Substitutions in a nanobody against a PemK/MazF family toxin

The target was a bacterial PemK/MazF family toxin from a type II toxin-antitoxin system.

Target sequence: MNKGEVWFVEFPLEEDESKSINRPVIVLDENILGVLSVKITKHKARKEDPYDIPIIYWEEASLRLASTARVSKVTLLTKDSFIFKIGNLHPDDLSRIEDMYRKFLKDNGAI

Starting nanobody, numbered sequentially like the target: QVQLQESGGGLVQPGGSLRLSCAASGTLFKINYFGWYRQAPGKERELVASITNRGNTNYAESVEGRFTISRDNVKNTLYLQMNSLKPEDTAMYYCRDFWEKSWGQGTQVTVSS

All structures and binding effects described here were computed rather than measured.

In the first step, isoleucine in place of Asn56, in the binder's CDR2, was predicted to leave binding about as it was. The asparagine had hydrogen-bonded to the target's Ser62 and the backbone of its Ile86, whereas isoleucine only grazed them. Those bonds apparently contributed little, and the starting sequence remained the working design.

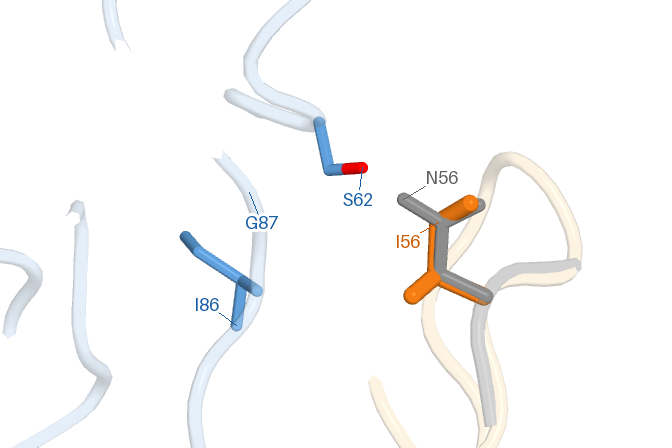
Isoleucine in place of Asn56 near target Ser62, Ile86 and Gly87, with the old side chain gray, the new one orange and target residues blue. Each close-up shows one of several predicted models, with close polar atoms joined by dashes; the text follows the consensus of the predictions, so the two can differ.

With proline in place of Phe98 in CDR3, the predicted affinity was far lower. Phenylalanine had packed against the target's Phe8, Ile83 and Phe84 and made a backbone hydrogen bond to its Asn22. The variant could not be placed confidently on the target, plausibly because proline lacks both the aromatic ring and a backbone NH. Phe98 stayed.

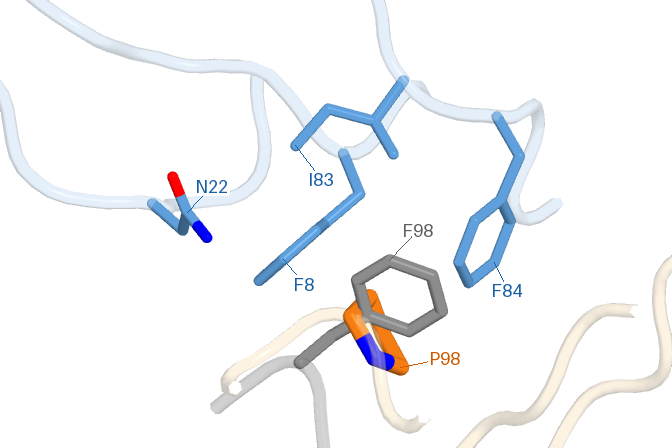
Proline in place of Phe98, with target Phe8, Asn22, Ile83 and Phe84.

A variant with aspartate in place of Asn58 in CDR2 was expected to bind worse. Asparagine had rested on the target's Phe84 and hydrogen-bonded to the backbone of its Lys85. Aspartate, similar in shape but charged and unable to donate a hydrogen bond, scarcely reached either, and the binder's framework residue Leu47 also lost contact with Phe84. It was discarded.

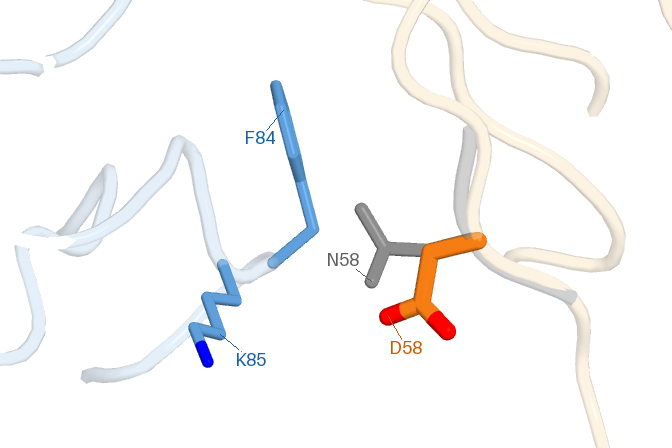
Aspartate in place of Asn58, with target Phe84 and Lys85.

Given tyrosine in place of Asn58, the binder was predicted to hold the target more loosely. The ring still packed on the target's Phe84, but the bond to Lys85 was gone. Both replacements lost that bond, which suggested that it mattered, and Asn58 was retained.

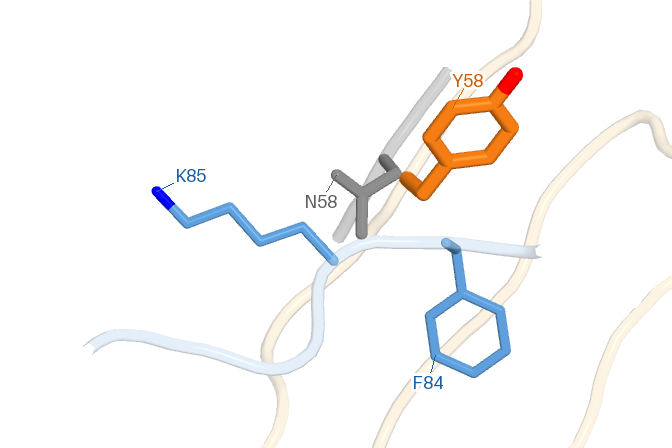
Tyrosine in place of Asn58, with target Phe84 and Lys85.

Aspartate in place of Ile31 in CDR1, together with valine in place of Thr52 in CDR2, strengthened predicted binding. Residue 31 still lay against the target's Arg64, now with a complementary charge. Residue 52 traded a hydroxyl for a methyl group and shifted its packing from the target's Ile86 to Phe84. Either could have helped, and both entered the working design.

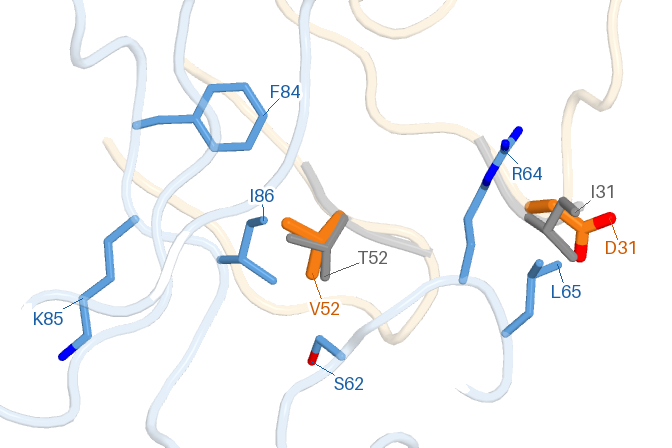
Aspartate in place of Ile31 and valine in place of Thr52, with target Ser62, Arg64, Leu65, Phe84, Lys85 and Ile86.

With glutamate in place of Lys101 in CDR3, the computed affinity was higher. Lysine had hydrogen-bonded to the backbone of the target's Ser20 and packed on its Asn22, which glutamate only brushed. Elsewhere in the binder, Asn58 gained packing on Phe84, while Asn32 and Phe98 lost their hydrogen bonds to Arg64 and Asn22, respectively. The contacts did not readily explain the gain, but Glu101 was carried forward.

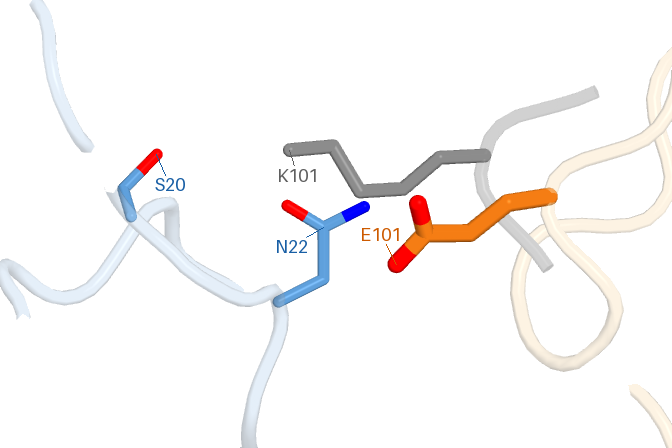
Glutamate in place of Lys101, with target Ser20 and Asn22.

The variant with asparagine in place of Trp99 in CDR3 was predicted to bind better. Tryptophan had touched the target's Phe8 and Arg64, and asparagine kept only Arg64. The binder's CDR1 also engaged that arginine differently: Asp31 exchanged packing for a backbone hydrogen bond, Asn32 recovered its hydrogen bond, and Tyr33 packed against it. Removing the bulky ring may have let Arg64 settle against this loop. Asn99 joined the working design.

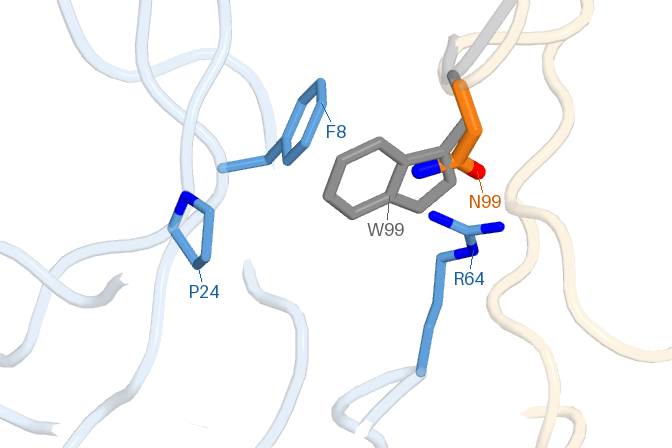
Asparagine in place of Trp99, with target Phe8, Pro24 and Arg64.

Once it had methionine in place of Tyr33 in CDR1 and isoleucine in place of Val52, the binder was expected to bind far more loosely. Tyrosine had contacted the target's Phe8, Arg64, Phe84 and Ile86 and hydrogen-bonded to the backbone of its Ser62, while valine had rested on Phe84. No reliable bound arrangement emerged. Losing the tyrosine's ring and hydroxyl was a likely cause, though the larger residue at 52 could have contributed. Neither was kept.

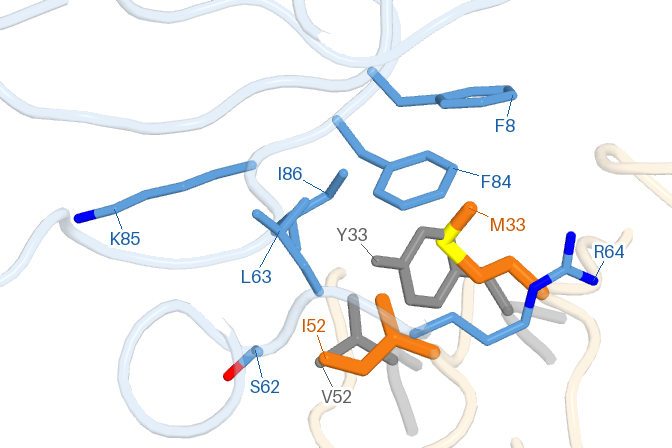
Methionine in place of Tyr33 and isoleucine in place of Val52, with target Phe8, Ser62, Leu63, Arg64, Phe84, Lys85 and Ile86.

Serine in place of Asn53 in CDR2 weakened predicted binding. In the working design, asparagine hydrogen-bonded to the backbone of the target's Leu63. Serine, probably too short to do so, made only faint contact with the target's Ser62 and Arg64, and was dropped.

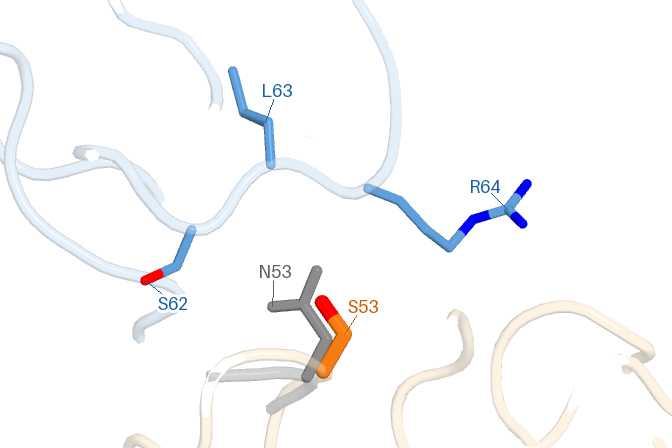
Serine in place of Asn53, with target Ser62, Leu63 and Arg64.

With tyrosine in place of Asp31 and tryptophan in place of Tyr33, the modelled affinity was much lower. Residue 31 lost its backbone hydrogen bond to the target's Arg64. Tryptophan preserved most of Tyr33's contacts but packed on the target's Leu63 instead of Arg64. A looser hold on the arginine may have been responsible, although the two effects could not be separated. The pair was set aside.

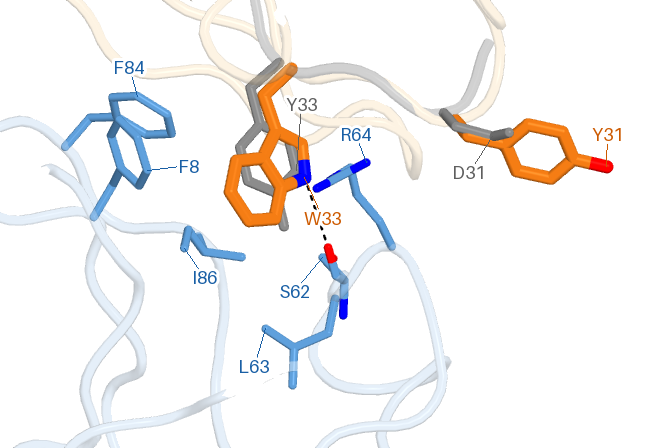
Tyrosine in place of Asp31 and tryptophan in place of Tyr33, with target Phe8, Ser62, Leu63, Arg64, Phe84 and Ile86.

The variant with glycine in place of Ser50 in CDR2 was predicted to bind far worse. Serine had packed on the target's Phe84, whereas glycine made no consistent contact, and the binder's Asn53 lost its bond to Leu63. Glycine's flexibility may have unsettled CDR2, so Ser50 stayed.

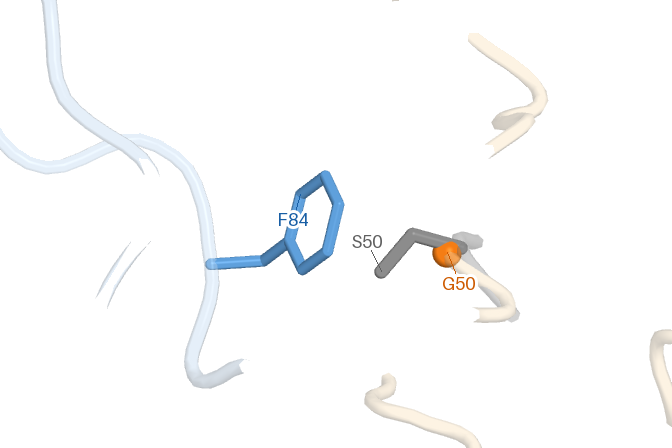
Glycine in place of Ser50, with target Phe84.

Carrying lysine in place of Ser50 and tyrosine in place of Phe98, the binder was expected to hold the target much more loosely. Both new residues maintained the old packing, and Tyr98 added a backbone hydrogen bond to the target's Asn22. However, the binder's Asn32, Arg54 and Asn58 lost contacts, and its Arg71 came near the like-charged Arg64 of the target. Extra bulk and polarity beside Phe84 may have shifted the binder, but neither substitution could be singled out. Both were rejected.

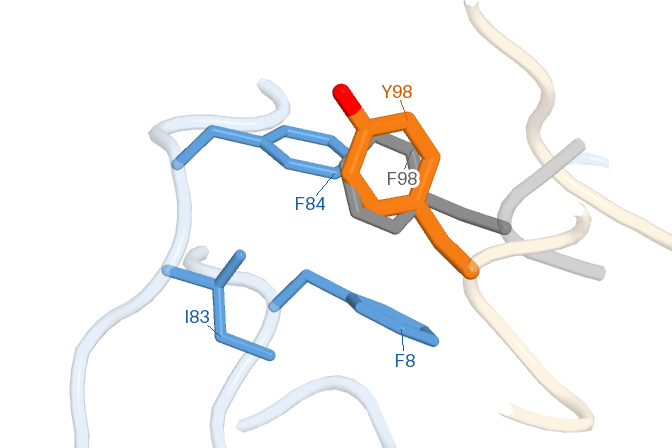
Tyrosine in place of Phe98, with target Phe8, Ile83 and Phe84.

Serine in place of Asn56 left predicted binding essentially unchanged. By now the asparagine only skimmed the target's Ser62 and Ile86, so little was lost when serine made no lasting contact. The working design kept Asn56.

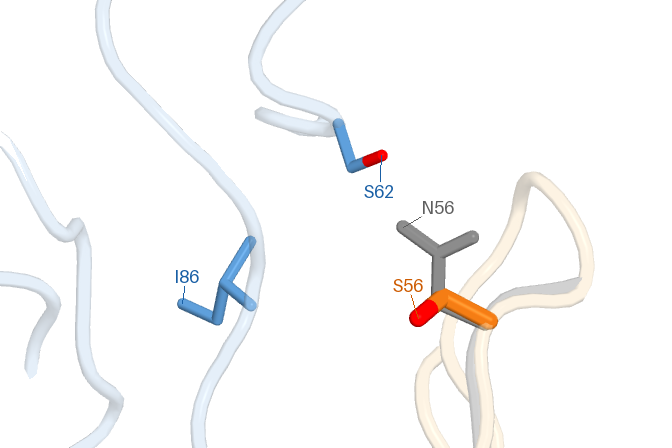
Serine in place of Asn56, with target Ser62 and Ile86.

With isoleucine in place of Asn53, the computed affinity was lower. Isoleucine packed on the target's Arg64 but had no polar group for the backbone of its Leu63. As with serine, the missing hydrogen bond was the likely cost, and Asn53 remained.

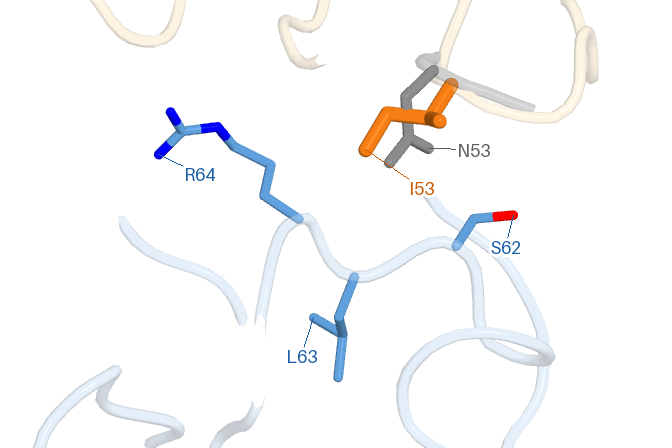
Isoleucine in place of Asn53, with target Ser62, Leu63 and Arg64.

The variant with serine in place of Val52 was predicted to bind much worse. Valine's packing on the target's Phe84 gave way to slight contact with its Ser62 and Ile86. The site seemed to need a branched, nonpolar side chain, and valine was retained.

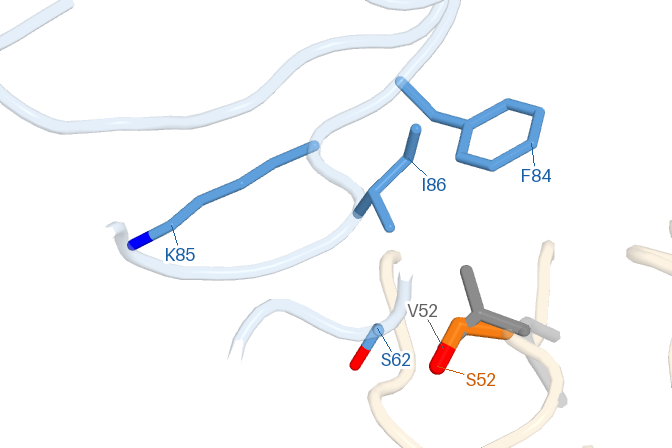
Serine in place of Val52, with target Ser62, Phe84, Lys85 and Ile86.

With lysine in place of Arg54 in CDR2, the binder was expected to bind about as before. Arginine had lain against the target's Glu59 and Ser62, and lysine kept the positive charge but touched only Ser62. The Glu59 contact appeared dispensable, though with nothing gained, Arg54 stayed.

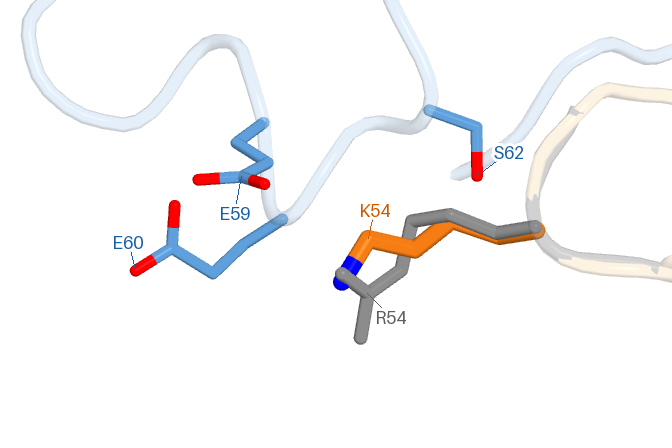
Lysine in place of Arg54, with target Glu59, Glu60 and Ser62.

Isoleucine in place of Asp31, restoring the original residue, left predicted binding about the same. Packing on the target's Arg64 replaced the backbone hydrogen bond to it. This suggested that Val52 had supplied the earlier paired gain, although the surrounding sequence had since changed. Asp31 was kept.

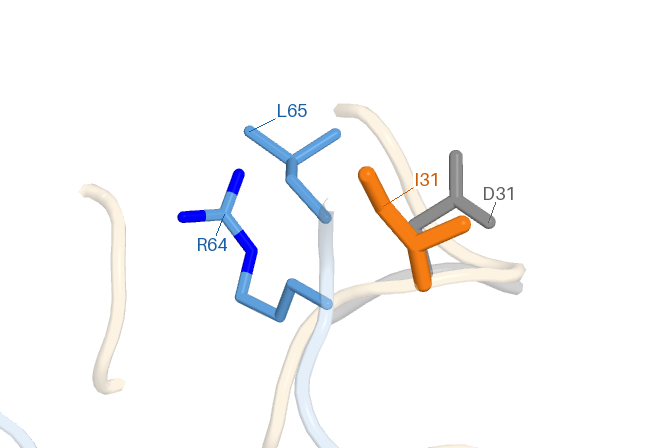
Isoleucine in place of Asp31, with target Arg64 and Leu65.

With tyrosine in place of Asp31 and phenylalanine in place of Asn56, the predicted affinity was lower. Tyr31 preserved the backbone hydrogen bond to the target's Arg64, and Phe56 packed on its Lys85 rather than grazing Ser62 and Ile86. These contacts did not account for the decline, and neither substitution was adopted.

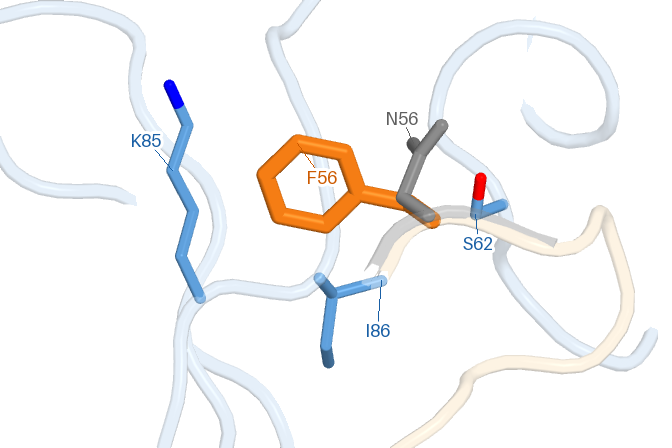
Phenylalanine in place of Asn56, with target Ser62, Lys85 and Ile86.

The best design overall carried Asp31, Val52, Asn99 and Glu101. It was predicted to bind far better than the starting nanobody, with a confidently modelled interface.

Final sequence: QVQLQESGGGLVQPGGSLRLSCAASGTLFKDNYFGWYRQAPGKERELVASIVNRGNTNYAESVEGRFTISRDNVKNTLYLQMNSLKPEDTAMYYCRDFNEESWGQGTQVTVSS

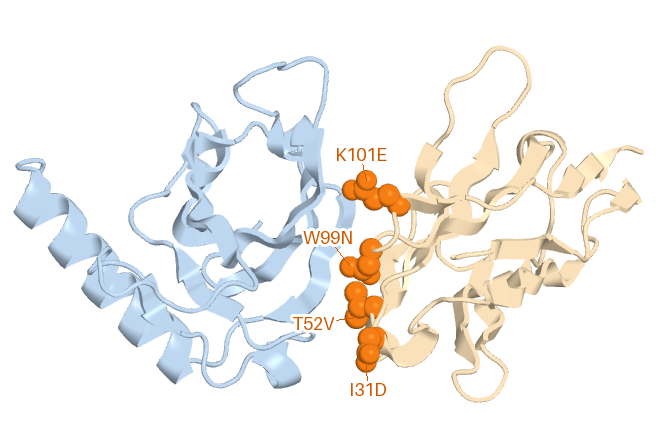
The final complex, with the target pale blue, the binder pale orange and the side chains that differ from the start as orange spheres.

The predictions favored a binder that covered the target's hydrophobic patch of Phe8, Ile83, Phe84 and Ile86 with closely fitting side chains. In the binder, that meant aromatic Tyr33 and Phe98, compact nonpolar Val52 and small Ser50, alongside the untested Leu47. Around the patch, they favored asparagines at 53 and 58 that hydrogen-bonded to the backbone of the target's Leu63 and Lys85. Asparagine was preferred to tryptophan at 99, where the target's Arg64 met binder residues 31 to 33, and glutamate to lysine at 101, for unclear reasons.

Binder positions 31, 54 and 56 tolerated the single substitutions tried. The predictions argued against proline at 98, glycine at 50, serine at 52 and giving up either backbone-binding asparagine. Replacing Tyr33, putting lysine at 50 or tyrosine at 98, and adding aromatic rings at 31 or 56 also fared poorly, though these were tested only in pairs.